A binder for this site on Cystatin-A3, from Dictyosteliaceae, has to meet several kinds of chemistry at once. A glycine-rich N-terminal stretch offers bare backbone followed by a histidine, while the neighboring strands and loops mix greasy side chains with lysines and glutamates. Covering this surface means burying carbon without leaving polar groups short of partners.

The target sequence: MTGGISPHPINATPEIQEITNTVKEQLEKKLGTNYSIFQAISYKKQLVNGMNYFIKVKTDNGYDHIRVYEAFKGTPNLVSVQQHKSLEDDITYF

The starting design, a 65-residue minibinder: GSPSDANVSPAQRARDDARWQQRPAPLLRRNVRQARAAGPGMLDAVVTMARRHFDDSFVDEILAQ

Backbone model:
């Protein structure tokens, strides 16, 4: 059972930037790259047995959307990524 | 507009968010029930995360059940 994705993007907060920073190395390893710019812009959320975050991230190469899972007790983990996004691209479920 | 949706007013956004918040209520109740059974550490973790993402009045109502 899931709580459905929130309907409108929420501006990134320091807490979301911290979550984004936590999964940065996971994403860099997955993509074979290193980022100097890795700034959360906005996100959508979904209640599960924890929280899913769908985060728009400004990087050195443009924008990516990342999905991050945070269990109620545990560290955030990278789930998936959509590369080659623009600032204007809406965050959708993936 | 905002960086979210260009044609959505602040009032419409607030209504959409409030309506959306009610959708996860059955799941949050189940999460709280399971966390109570698991122990105070897990319950505290669930409540802490819920208060980061949902209105305190909504969370308080769930906890009262």
């Amino acid at each position: 059972m899931t709580g459905g994705i929130s309907p409108h993007p929420i501006n990134a907060t320091p807490e979301i930037q911290e979550i984004t920073n936590t999964v940065k190395e996971q994403l860099e390893k997955k993509l074979g790259t290193n980022y100097s710019i890795f700034q959360a812009i906005s996100y959508k959320k979904q209640l599960v047995n924890g929280m899913n975050y769908f985060i728009k991230v400004k990087t050195d190469n443009g924008y990516d959307h990342i999905r991050v899972y945070e269990a109620f007790k545990g560290t955030p983990n990278l789930v998936s990524v959509q590369q080659h996004k623009s600032l204007e691209d809406d965050i959708t479920y993936f | 507009g905002s960086p979210s949706d260009a044609n959505v007013s602040p009032a419409q956004r607030a209504r959409d968010d409030a309506r959306w918040q009610q959708r996860p209520a059955p799941l949050l109740r189940r999460n709280v029930r399971q966390a109570r059974a698991a122990g105070p550490g897990m319950l505290d973790a669930v409540v802490t995360m819920a208060r980061r993402h949902f209105d305190d009045s909504f969370v308080d109502e769930i906890l009262a059940q």

All structures and binding outcomes here are computed, and none has been measured.

At the start, the binder's opening loop and first helix surround target H8. That helix continues along the target's N-terminal stretch to L47 and V48, while the second helix lies against target K45, M51, Y53, F72 and K73. Each trial alters the working design, the best so far, and is compared with it.

Trial 1 makes G41E in the second helix, and predicted binding stays about the same. The glycine only grazes target K73, whereas the glutamate forms a salt bridge with it. Elsewhere, binder R23 gains contact with target G3, but binder D5 loses its hydrogen bond to target H8 and binder W20 leaves target K45. These changes may offset one another, and the substitution is not kept.

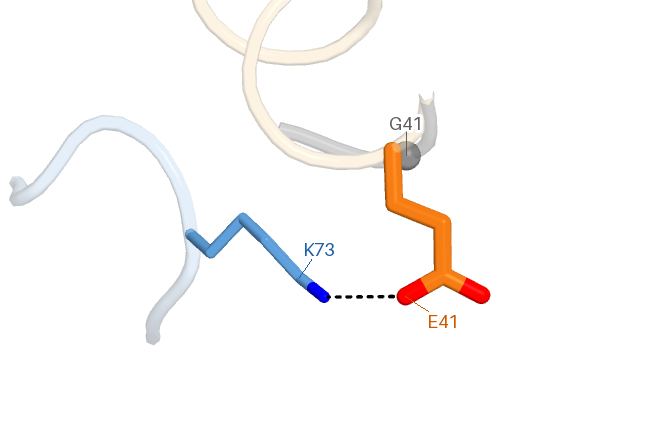
G41E beside target K73, with the old side chain in gray, the new one in orange and the target in blue. In every panel, a dashed line is a polar contact in that particular model; only those that persist from model to model count as bonds in the text.

Trial 2 pairs G41A with R52N, both in the second helix, and is expected to neither help nor hurt. Alanine brushes target K73 much as glycine does. The asparagine gives up the arginine's salt bridge to target E70 and finds no lasting replacement, which suggests that this charge pair is dispensable. The working design is unchanged.

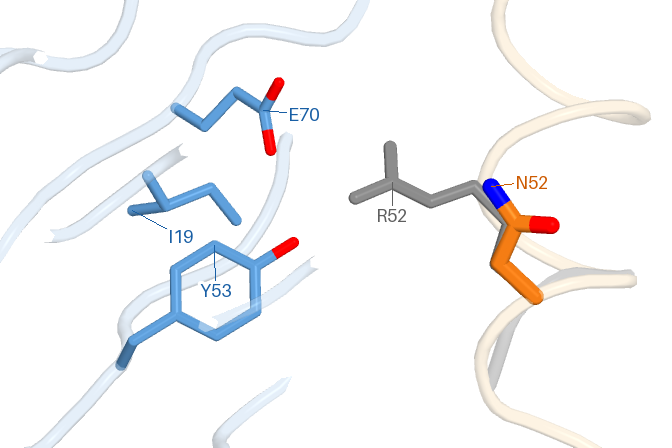
R52N with target I19, Y53 and E70.

With M42W and H53W in the second helix, trial 3 is predicted to bind far worse. Binder position 42 still rests on target K73. Binder W53 retains the histidine's hydrogen bonds and packing around target K45, M51 and Y53, and also reaches I16 and Y43. More contact evidently need not mean a better fit. The bulky rings may be hard to accommodate, but neither can be blamed alone, and both are dropped.

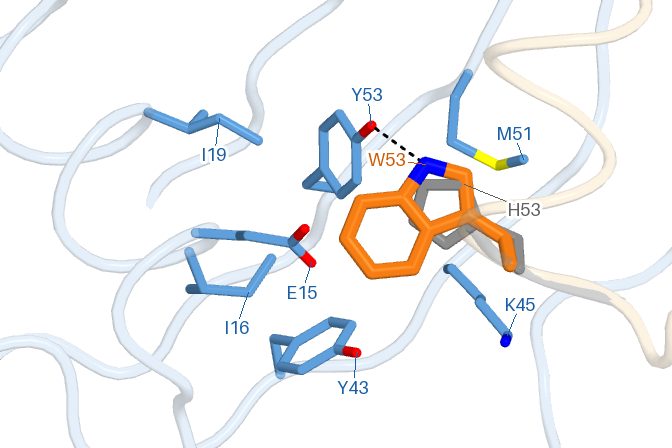
H53W among target I16, Y43, K45, M51 and Y53.

Trial 4 combines S2P in the opening loop with H53N, and the result is expected to be a stronger binder. Neither serine nor proline at binder position 2 holds on to the target. Binder N53 preserves the backbone hydrogen bond to target K45, the hydrogen bond to target Y53 and the packing against K45 and M51, though it no longer packs against the tyrosine. Binder R23 also settles against target G3. A compact polar side chain may suit position 53, although the proline could contribute too. Both substitutions enter the working design.

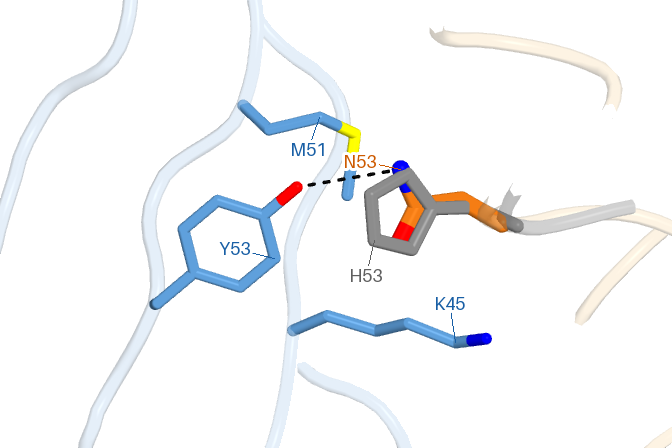
H53N with target K45, M51 and Y53.

P3R, in trial 5, leaves predicted binding essentially unchanged. This position in the binder's opening loop has no persistent target contact before or after, so the added charge appears to have nothing to work with. Proline stays.

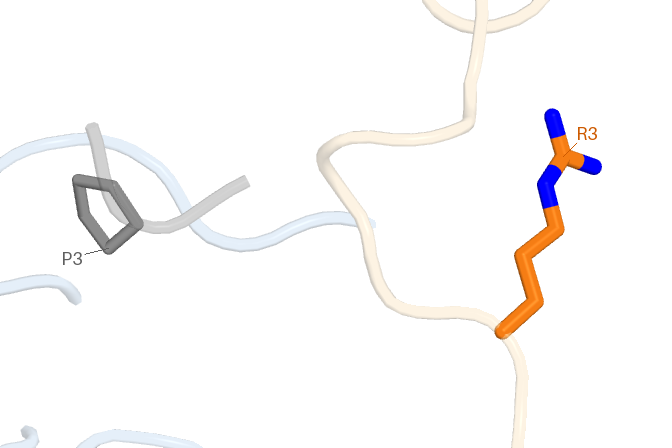
P3R, with the old binder laid onto the new pose and no target residue near enough to draw.

Trial 6 makes D16E in the first helix and is predicted to bind more weakly. Both acids lie against target H8 and hydrogen-bond to it, and binder P26 even gains contact with target M1. The contacts do not explain the loss, though glutamate's extra methylene may make the same bond costlier to hold in place. Aspartate is retained.

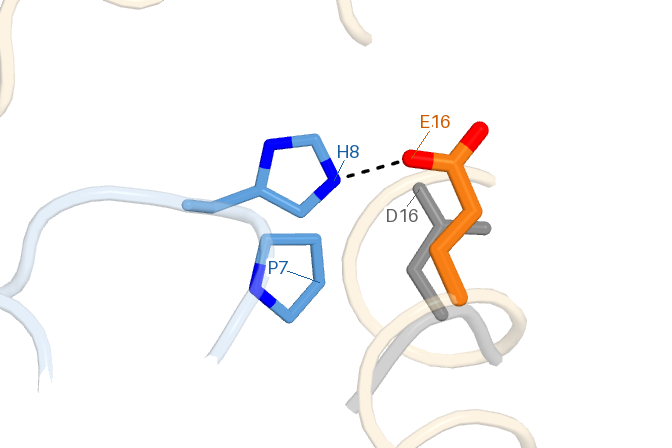
D16E beside target P7 and H8.

In trial 7, the first-helix substitution D17F is expected to help. The aspartate only skims target P7 and H8, while the phenylalanine packs against target K45. Lysine carries a long hydrocarbon stem beneath its charge, so an aromatic ring can plausibly bury surface there that a short acid cannot. F17 is carried forward.

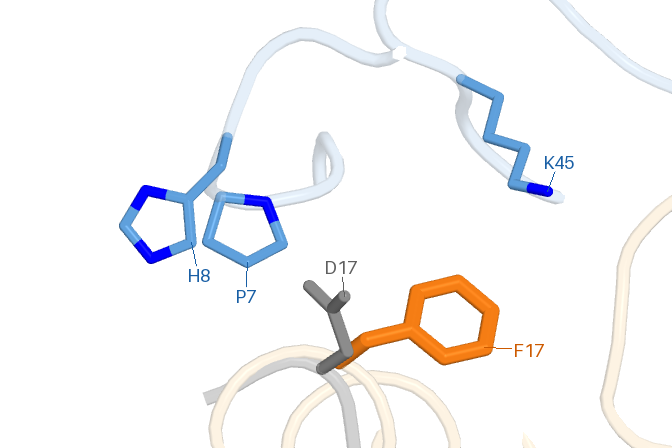
D17F with target P7, H8 and K45.

Trial 8 joins G41E to F54L, in the loop after the second helix, and is predicted to bind about as well as the working design. Binder E41 again forms a salt bridge with target K73, while the leucine loses the phenylalanine's contact with target L47. Binder L28 also leaves that leucine, and binder W20 loses its hydrogen bond to the backbone of target I5. The gain and losses may cancel or may all be small. Neither substitution is kept.

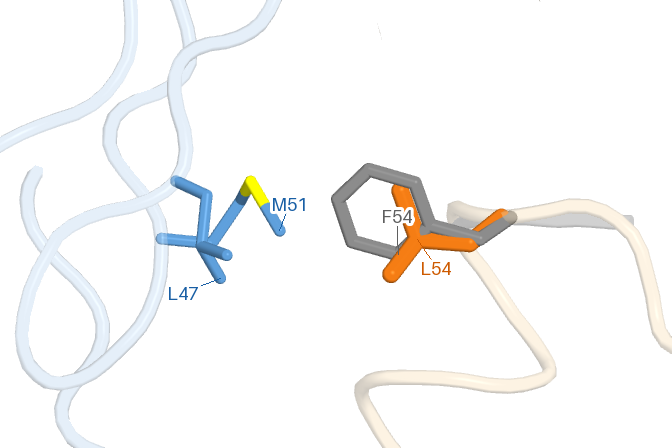
F54L near target L47 and M51.

Trial 9 introduces W20Q and R23Q in the first helix, giving what is expected to be a much weaker binder. The tryptophan hydrogen-bonds to the backbone of target G4 and I5 and spreads across I5, S6, P7 and K45. Glutamine there hardly reaches G4 and I5, and binder Q23 loses the arginine's light touch on target G3 and G4. The binder shifts, with its D5 and V8 letting go of target H8. Losing the broad indole ring is the likelier cause, although the two substitutions are not separated. Both are discarded.

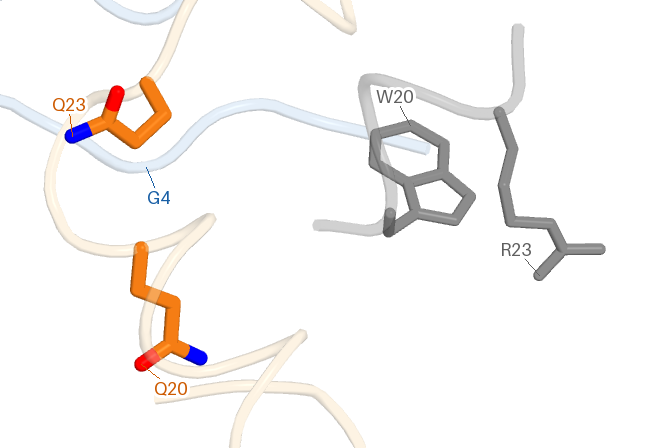
W20Q and R23Q near target G4, with the old binder laid onto the new pose.

R30K in trial 10 makes no appreciable difference to predicted binding. This first-helix arginine sits at the edge of contact with target N49, and lysine keeps the charge without engaging the target. There seems to be little to lose, and the working design stands.

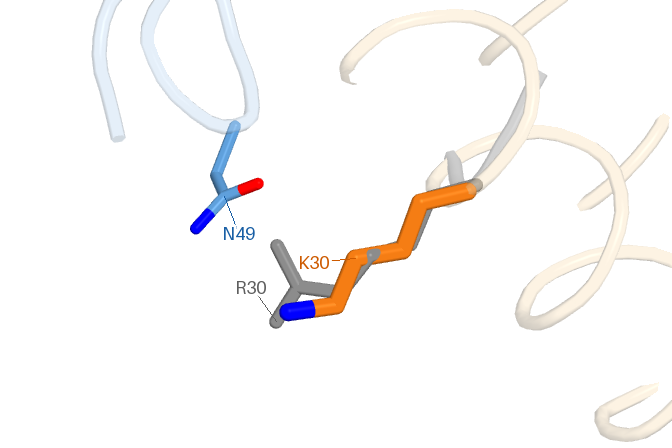
R30K near target N49.

Trial 11, R13Q in the first helix, is also expected to be neutral. Glutamine leans on target H8 just as arginine does, suggesting that this contact needs no positive charge. Binder D5 is no longer close to the like-charged target D90, but that brings no evident benefit. Arginine remains.

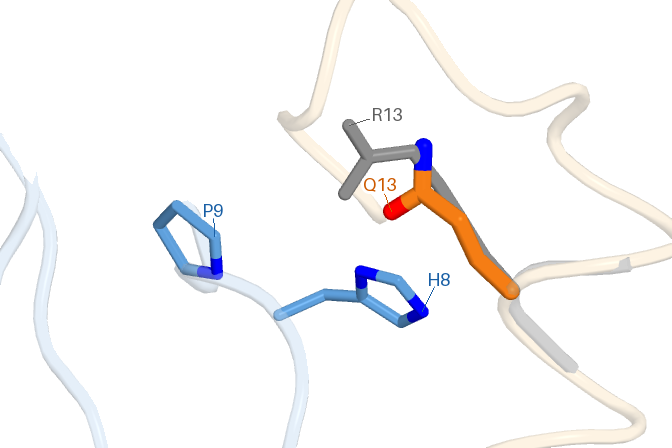
R13Q beside target H8 and P9.

In trial 12, D16Q is expected to hurt. Glutamine keeps the hydrogen bond and packing with target H8, yet binder V8 and R13 both lose their hold on that histidine. Binder D5 also moves away from target D90. Since glutamate fares worse here too, charge alone cannot be the explanation. Both replacements are longer than aspartate, whose short reach may position the histidine best. Binder D16 stays.

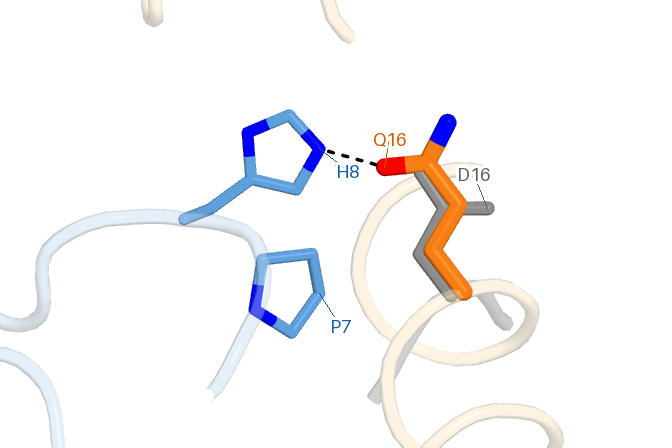
D16Q with target P7 and H8.

Trial 13 changes both helices, with N31L and V46S, and predicted binding is about level. Binder L31 trades the asparagine's hydrogen bond to the backbone of target V48 for packing against L47 and N49, while still touching F72. Binder S46 keeps the valine's contact with target F72, though binder A45 loses its own. New packing may compensate for the missing hydrogen bond. Neither substitution is adopted.

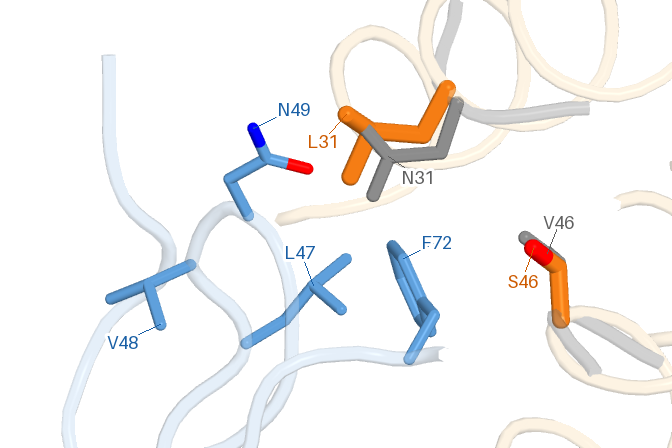
N31L and V46S with target L47, V48, N49 and F72.

With W20L and M42D, trial 14 is predicted to bind far more weakly. The tryptophan's spread of contacts shrinks to a hydrogen bond between the leucine's backbone and that of target G4. Binder D42 replaces methionine's packing against target K73 with a salt bridge. The binder moves, bringing its F17 onto target I5 and its Q21 onto I5 and S6, while its D5 and V8 come away from target H8. The resemblance to trial 9 points to the missing tryptophan, though M42D may share responsibility. Both are dropped.

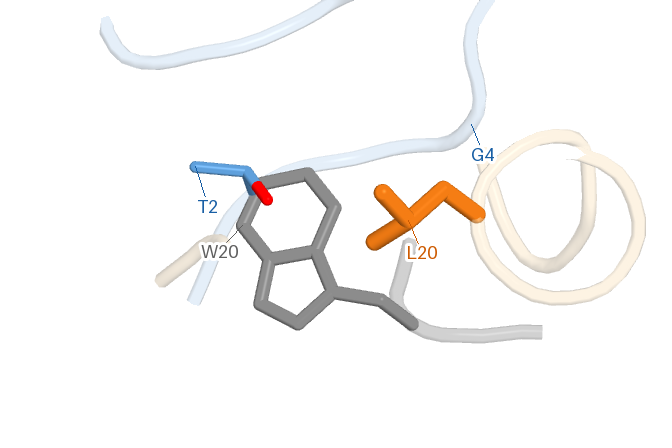
W20L near target T2 and G4, with the old binder laid onto the new pose.

Trial 15 makes P2I and L27A, with little expected effect on binding. In the first helix, leucine covers target T2, L47 and V48, whereas alanine only grazes L47. In the opening loop, isoleucine finds target L87, where proline has no stable partner. Binder N31 also switches its hydrogen bond from the backbone of target V48 to N49. Packing gained in one place may balance packing lost in another, and the pair is not kept.

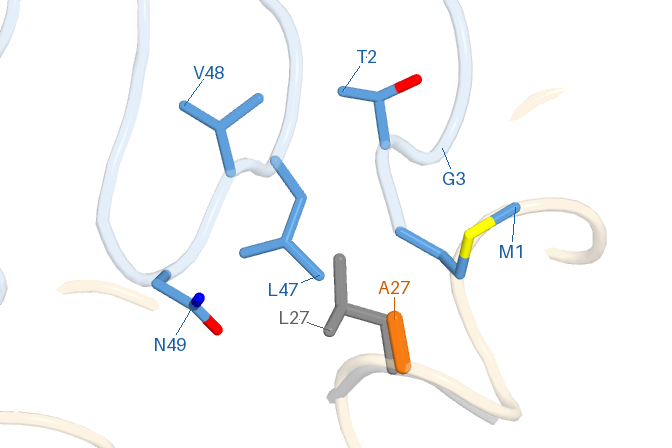
L27A among target M1, T2, G3, L47, V48 and N49.

Trial 16, R30T, is predicted to bind neither better nor worse. The short threonine loses the arginine's marginal contact with target N49, which appears to matter little. The working design carries on unchanged.

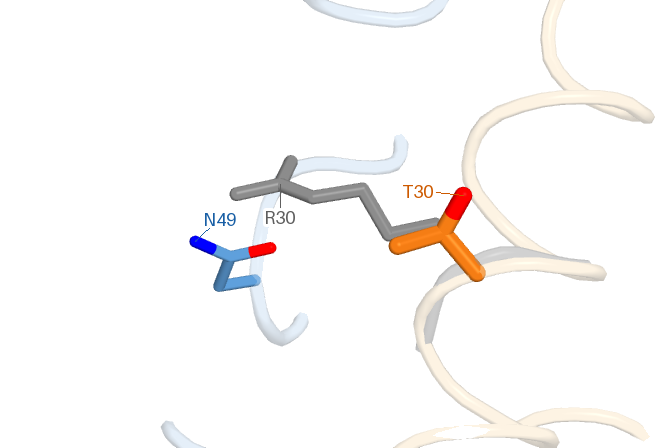
R30T near target N49.

For R30H in trial 17, predicted binding again holds steady. Histidine, like lysine and threonine, makes no lasting target contact where arginine brushes target N49. Such different side chains behaving alike suggest that binder position 30 is peripheral. Arginine stays.

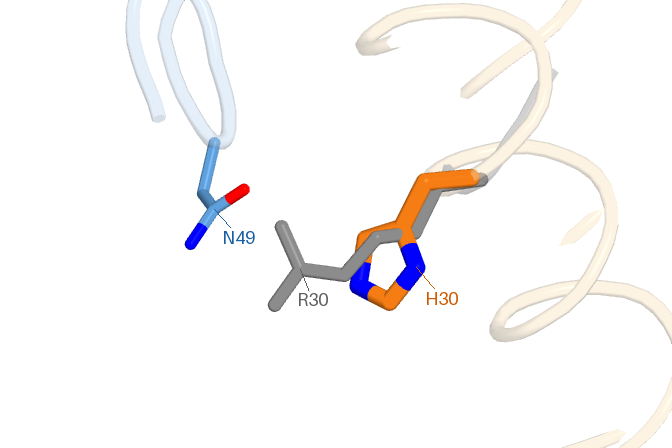
R30H near target N49.

Trial 18 makes P24N in the first helix and is predicted to bind more tightly. Asparagine keeps the proline's contact with target L47 and adds G3, while binder D16 gains packing against target P7. In exchange, binder F17 leaves target K45, and binder W20 loses both its hydrogen bond and its packing with target I5. Replacing proline restores a backbone NH and may let the helix settle differently, so the benefit could come from shape as well as from the new contacts. N24 is kept.

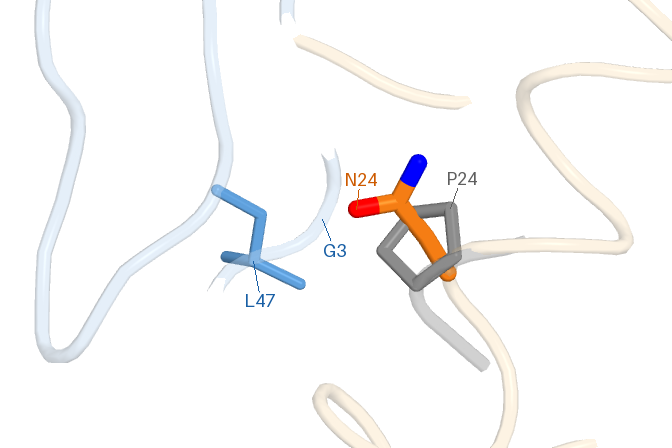
P24N with target G3 and L47.

The best design overall comes from trial 18 and carries S2P, D17F, P24N and H53N. It is predicted to bind far better than the starting design, and its interface is modelled with confidence.

Its sequence: GPPSDANVSPAQRARDFARWQQRNAPLLRRNVRQARAAGPGMLDAVVTMARRNFDDSFVDEILAQ

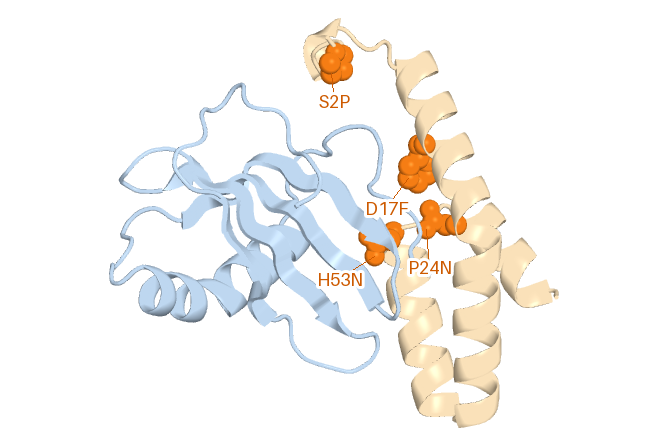
The whole final complex, with the target in pale blue, the binder in pale orange and the side chains that differ from the start as orange spheres.

Above all, the predictions favor a binder that fits the target's N-terminal stretch. That means tryptophan at binder position 20, hydrogen-bonding to the backbone of target G4 and covering S6, P7 and K45. It also means a short aspartate at binder position 16 against target H8, flanked by binder V8 and R13. Along the same helix, asparagine is preferred to proline at 24 and phenylalanine to aspartate at 17, although the ring's contact with target K45 does not persist in the final model.

Across the rest of the site, the favored design places a compact asparagine at binder position 53, hydrogen-bonded to target K45 and Y53, though its benefit is seen only together with S2P. Binder L27, L28 and F54 cover target L47, and binder N31, A45, V46 and M49 surround target F72. Several of these positions tolerate change in paired substitutions, and binder positions 3, 13 and 30 accept the single replacements tried.

The predictions argue against lengthening binder residue 16, against combinations that remove W20, and against placing tryptophans at both 42 and 53. No design that adds a salt bridge to target K73 is predicted to bind better, so well-fitted packing and backbone hydrogen bonds look more promising here than extra charge pairs.